A nanobody against a Streptomyces DUF952 protein

The target was a DUF952 domain-containing protein from Streptomyces.

Target sequence: MLLHVVPSAVWSAAPDAPYAPGSLATEGFVHCSADEASALVVAEARYRDVPGPLLVLVIDEERLAGEVRWEGSGGTLFPHVYGPIERDAVTRVLEVRRDADGRARELTPRA

Starting nanobody, numbered sequentially rather than by an antibody scheme: EVQLVESGGGLVQPGGSLRLSCAASGFTIVYYDMSWVRQAPGKGLEWIGTIRLGGRTYYNPSLKSLVTISRDNSKNTLYLQMNSLRAEDTATYYCAANEGDSIALRTGKFQYWGQGTTVTVSS

This is the structural model for those sequences.
Amino acid sequence: MLLHVVPSAVWSAAPDAPYAPGSLATEGFVHCSADEASALVVAEARYRDVPGPLLVLVIDEERLAGEVRWEGSGGTLFPHVYGPIERDAVTRVLEVRRDADGRARELTPRA
Amino acid sequence: EVQLVESGGGLVQPGGSLRLSCAASGFTIVYYDMSWVRQAPGKGLEWIGTIRLGGRTYYNPSLKSLVTISRDNSKNTLYLQMNSLRAEDTATYYCAANEGDSIALRTGKFQYWGQGTTVTVSS
């Protein structure tokens, strides 16, 4: 399973279309994480103090049309999805619990 | 429709100050990295700085002491304050935007661009 961090307002903005974040246009792929710990690092590093709920999409890579490549340096590889994320490839949506300092502490189920 | 519209450019004397505005529509700037970039006549693009979606600002080290980037999320507007302007600051100034998942500071690629506003520093 792949994980992707996104603000709730952004995820919900165009619900009838595949999710096409800005990195597709600028880099050609969607940034994903291999596990919850890495997703929390991204949530804290990139989305600290962003208003509103912050989500983590749980993605079944077998449902993606785009190729998944494991890329990076220093012996650590990260999953990159070369295409938009089809909405039906998202099997769960988790919420990031942030503390008063904006640090990303844990992922909780979302109703 | 996404639009970025810069304003506030014009003629200013050396040593002067100027504040540029960039009004955004079609998206909410708080979820985006918002950047200022300039292009002097006959030169390439030069990154000025970025305010990240969490509010932290990053600047080109060579311009850091001369510029301040801010935003008003309630007006969906980005600002560039420039001080102690010199002739070499003559350029077209663009605002640019990337959704928060994009690593524009590394790639130099921006998802959305304004049409620019021209600043001329001349005595």

The site combined a largely nonpolar patch (target P7, A9, V10, Y47, V50 and P51) with a more polar region (target P21, G22, S23, T26, E27, H31 and R46). The nanobody's CDR1 and CDR2 loops met the first, and CDR3 met the second. All structures and effects on binding were computed, not measured. Each design changed the parent sequence, meaning the best nanobody so far, and was carried forward only if it improved on it.

1. With E99G in CDR3, computed binding went up. The glutamate had rested against target P21 and hydrogen-bonded to the G22 backbone. Glycine only grazed G22, while binder Q111 gained contact there and binder D101 lost some packing against target S23. Shedding a charge or freeing the backbone may have outweighed the lost contacts. G99 entered the parent sequence.

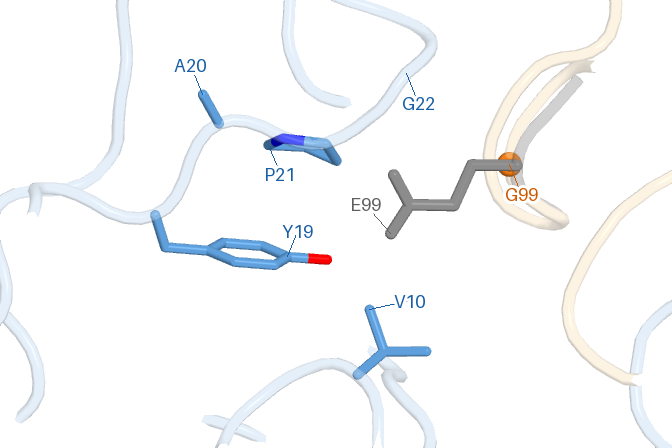
E99G near target P21 and G22, with the old side chain gray, the new one orange and target residues blue. In every panel, a dashed line is a polar contact in that particular model; the description keeps to bonds found in a majority of the models.

2. The CDR1 change Y31I sent computed binding sharply down. Tyrosine had covered target P7, A9, V10 and V50, whereas the variant had no reliable predicted placement. A smaller, branched side chain probably could not span this patch.

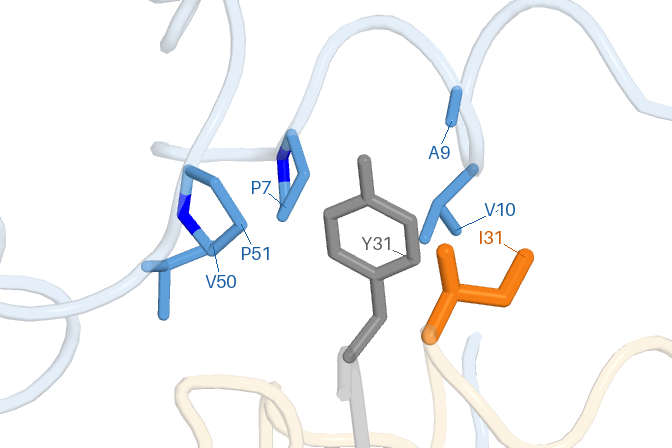
Y31I beside target P7, A9, V10, V50 and P51.

3. Together, Y31W, D101Y and S102H were expected to reduce affinity greatly. Besides replacing the CDR1 tyrosine, they enlarged two small CDR3 residues: D101 had hydrogen-bonded to target G22, S23 and Y47, and S102 to target T26, E27 and R46. No dependable complex emerged, and the loss could not be assigned to any one change.

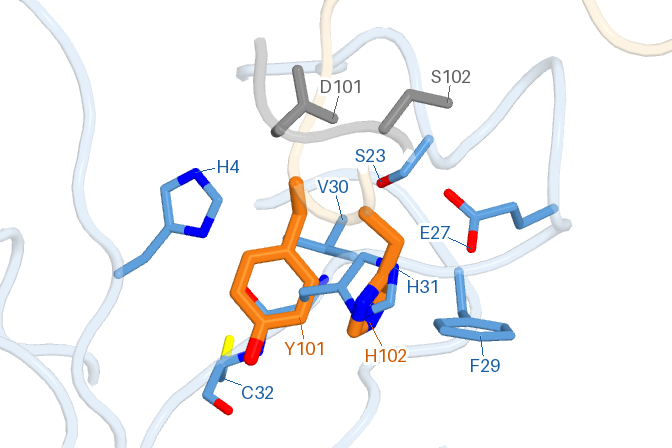
D101Y and S102H laid onto the earlier design's pose, near target S23, E27 and H31.

4. Computed binding fell steeply with Y31H. The model could not settle on a binding arrangement. Histidine kept a ring, but a smaller and more polar one, presumably a poor substitute for tyrosine against target P7, A9, V10 and V50.

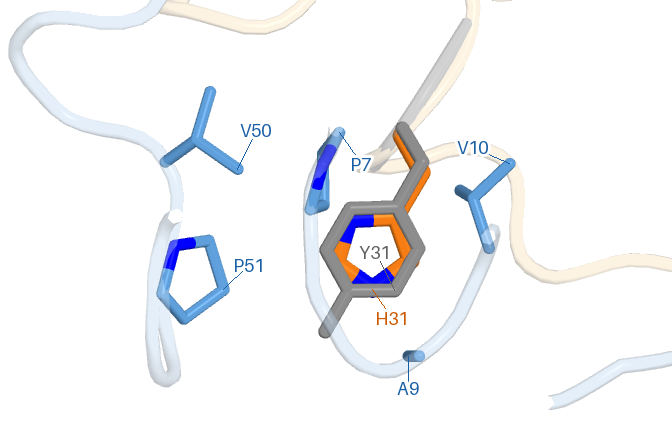
Y31H laid onto the earlier design's pose, near target P7, A9, V10 and V50.

5. K109L in CDR3 was expected to reduce affinity. Lysine had only brushed target T26, and leucine packed against it. The added contact did not explain the result, though losing a charged, water-compatible side chain may have carried a cost.

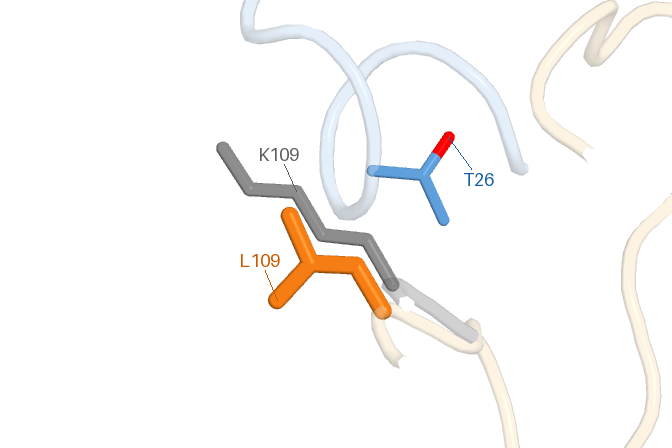
K109L beside target T26.

6. I103Y in CDR3 raised computed binding greatly. Tyrosine kept the isoleucine's backbone hydrogen bond to target E27 and its contact with target H31, and also reached target R46. Aromatic rings pair well with arginine's flat, charged group, a plausible source of the gain. Y103 joined G99 in the parent sequence.

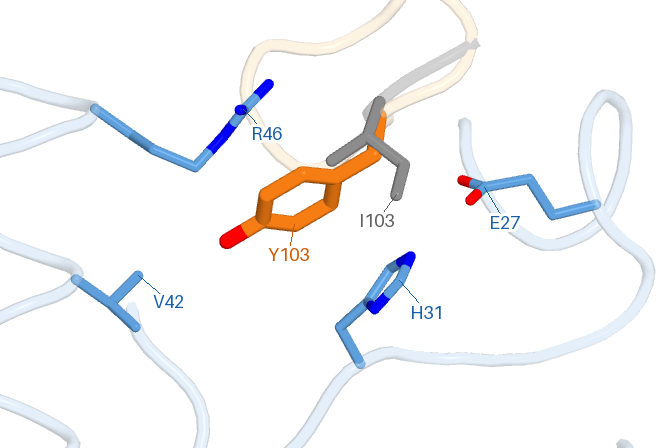
I103Y among target E27, H31, V42 and R46.

7. With G100H in CDR3, computed binding went down. Glycine had offered just a backbone hydrogen bond to target R46. Histidine kept it, lay against target V6, P7 and Y47, and hydrogen-bonded to Y19 and Y47. However, binder D101 lost its backbone bond to Y47, although it regained packing against target S23, and binder Q111 left target G22. Accommodating the ring may have cost more than it returned.

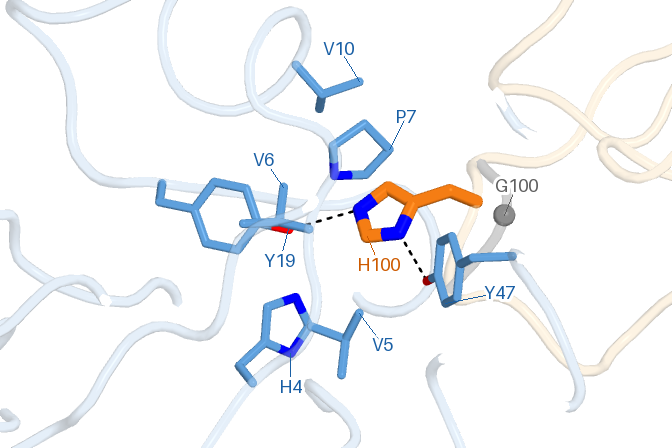
G100H among target V6, P7, V10, Y19 and Y47.

8. K109T lowered computed binding. In this parent sequence lysine lay against target T26, and threonine did too, so contacts offered no explanation. Since leucine had also fared worse, lysine's charge or length may have mattered.

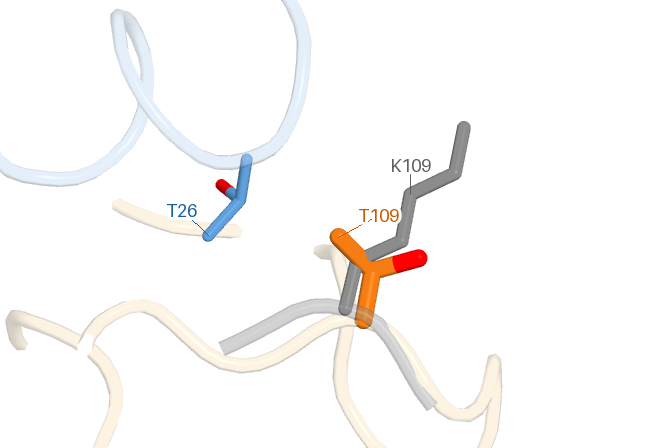
K109T next to target T26.

9. A104L in CDR3 was expected to reduce affinity. Alanine had scarcely reached target T26 and E27. Leucine pressed against both, and binder S102 gained a hydrogen bond to E27. These gains did not account for the decline, although a polar surface may offer little reward for hydrophobic bulk.

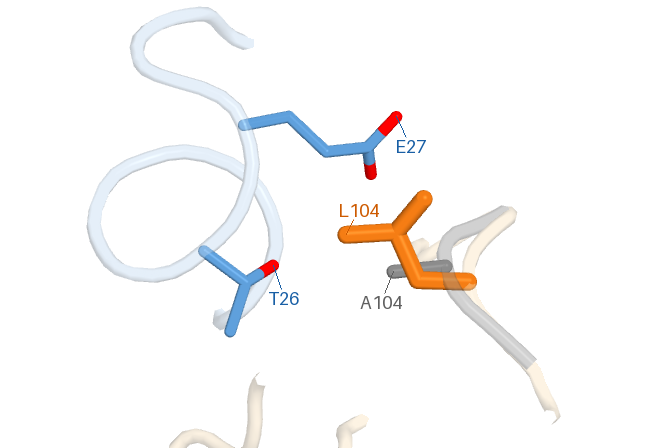
A104L beside target T26 and E27.

10. When V30T, G100H and R106G were combined, computed binding went up. Threonine kept valine's contact with target P51, and neither residue at binder position 106 touched the target steadily. H100 made the contacts seen in design 7, with the same shifts at binder D101 and Q111, and also reached target V10. Binder S102 gained a bond to target E27, while binder Y31 lost packing against P51. Because G100H alone had been unfavorable, one or both accompanying changes evidently mattered, perhaps by letting CDR3 relax around the histidine. All three entered the parent sequence.

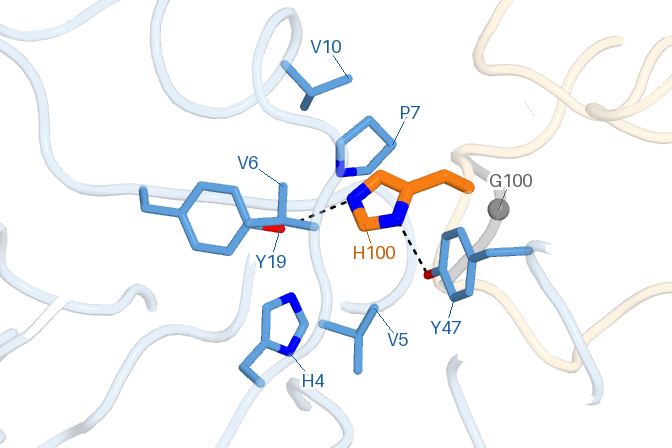
G100H with target V6, P7, V10, Y19 and Y47.

11. F110Y in CDR3 left computed binding essentially unchanged. Both rings only skimmed target T26, so the added hydroxyl apparently found nothing useful to do.

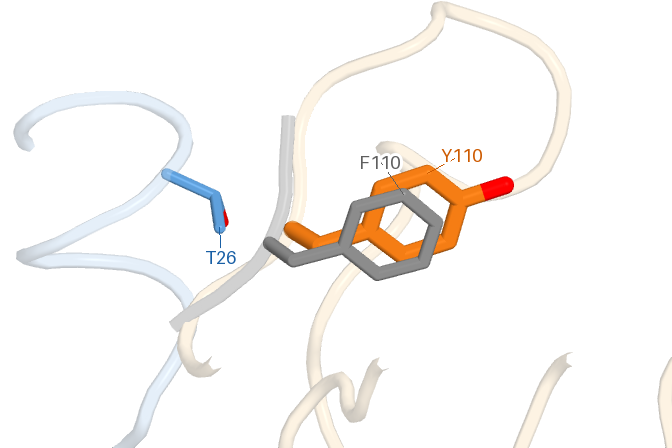
F110Y near target T26.

12. A104L, made in the newer parent sequence, was expected to leave affinity about the same. Alanine now touched target E27, and leucine added T26. Binder R52 gained a bond to the target R46 backbone and binder Q111 met T26, but binder S102 lost its bonds to T26 and E27. Gains and losses may have cancelled, and alanine stayed.

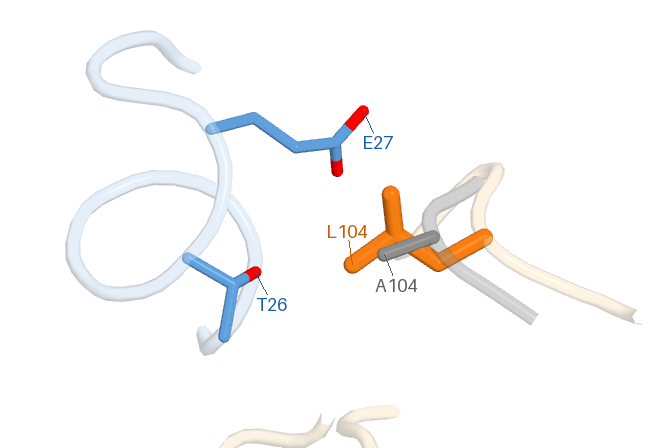
A104L with target T26 and E27.

13. Computed binding dropped sharply with D101M. Aspartate had nestled against target P21 and S23, hydrogen-bonding to the G22 and S23 backbone and the S23 side chain. The variant could not be placed with confidence, probably because methionine could not replace the carboxylate in that network.

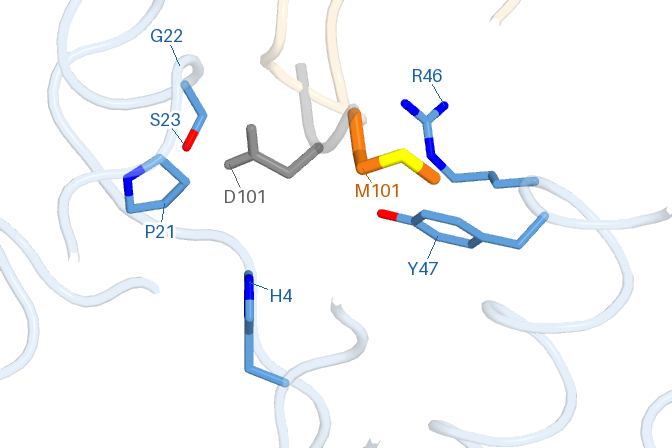
D101M laid onto the earlier design's pose, near target P21, G22, S23, R46 and Y47.

14. The combination of T30I, R52T and D101F was expected to reduce affinity severely. T30 had touched target P51, and R52 in CDR2 had sat near the like-charged target R46. Despite removing that possible repulsion, the design yielded no credible complex. Loss of the D101 network was a likely cause, though it was not isolated here.

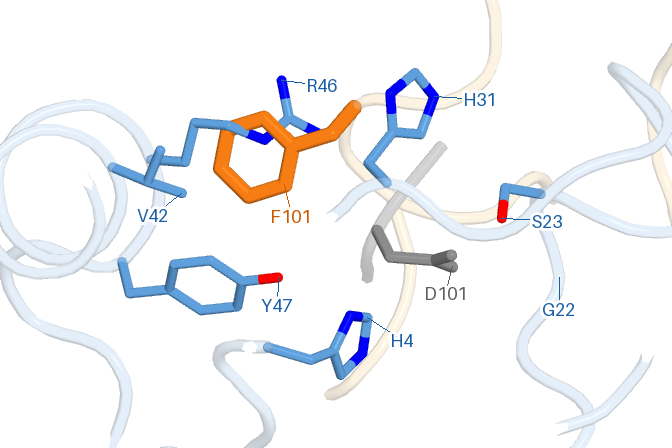
D101F laid onto the earlier design's pose, near target G22, S23, H31, R46 and Y47.

15. Computed binding held steady with L105I in CDR3. Neither isomer made lasting contact with the target, and a new bond from binder R52 to the target R46 backbone brought no evident benefit.

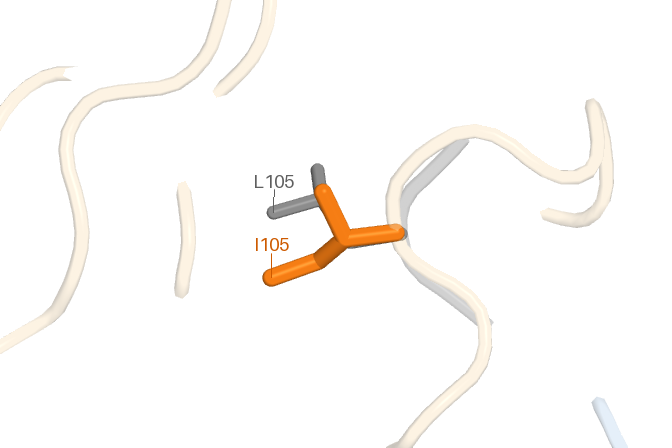
L105I, with no target residue close enough to be drawn.

16. G99E, D101F and F110Y together drove computed binding far down. G99 and F110 had only grazed target G22 and T26, respectively, whereas D101 had bonded to target G22 and S23. No trustworthy arrangement was found. Earlier single changes pointed to the missing aspartate as the main suspect, with the restored glutamate possibly adding to the cost.

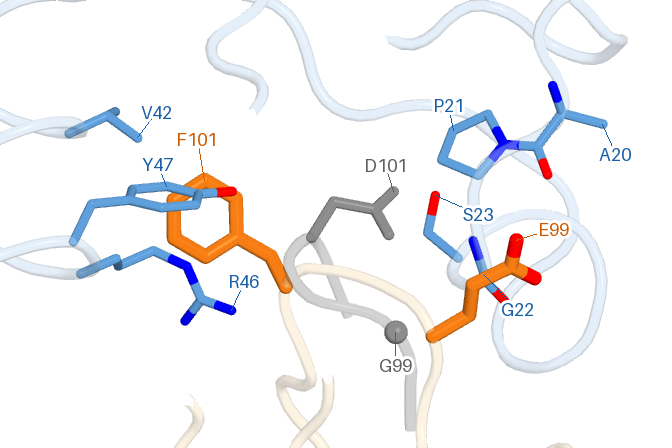
D101F and G99E laid onto the earlier design's pose, near target P21, G22, S23 and R46.

17. N98Y, near the start of CDR3, was expected to reduce affinity greatly. Asparagine had made only marginal contact with target T26, yet the variant had no well-defined placement. Contacts did not explain this; the large ring may have disturbed the loop's shape.

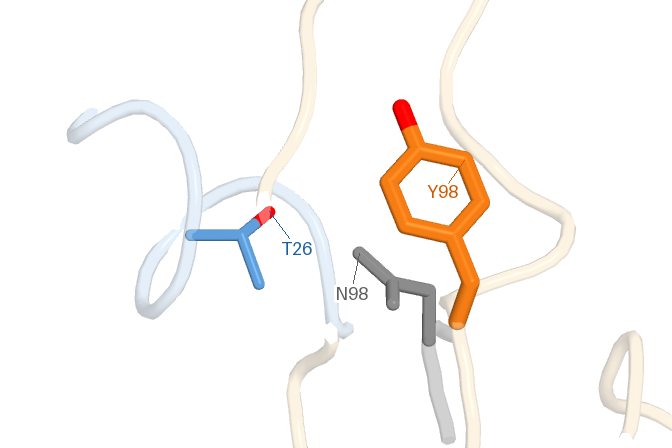
N98Y near target T26.

Design 10 was the best overall, carrying V30T, E99G, G100H, I103Y and R106G. Its interface was confidently predicted, and its computed binding was far above that of the starting nanobody.

Final sequence: EVQLVESGGGLVQPGGSLRLSCAASGFTITYYDMSWVRQAPGKGLEWIGTIRLGGRTYYNPSLKSLVTISRDNSKNTLYLQMNSLRAEDTATYYCAANGHDSYALGTGKFQYWGQGTTVTVSS

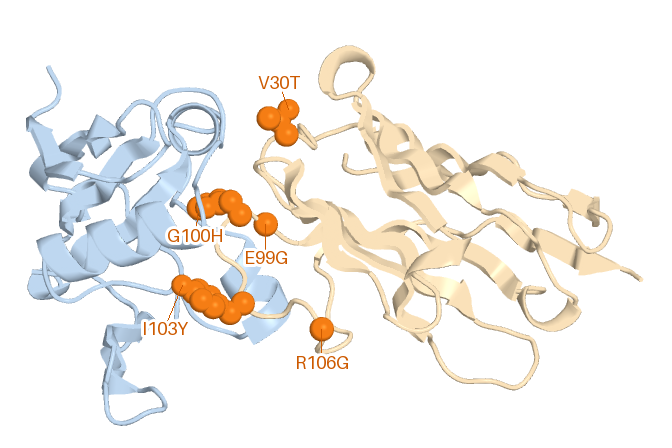
The final complex, with the target pale blue, the binder pale orange and side chains that differ from the start as orange spheres.

On the target's nonpolar patch, the predictions favored a binder tyrosine at position 31 spanning target P7, A9, V10 and V50, with binder T30 and L53 alongside. In the polar region they favored an aspartate at 101 bonded to target G22 and S23, a tyrosine at 103 against target H31 and R46, and glycine over glutamate at 99. Binder S102 supplied further hydrogen bonds, though it was never changed alone. Histidine at 100 reached target Y19 and Y47 but was favored only in the company of V30T and R106G.

The predictions disfavored the replacements tried at binder Y31, D101 and K109, as well as a bulky ring at 98. Leucine at 104 or 109 added contact around target T26 without raising computed binding, and conservative changes at 105 and 110 made little difference.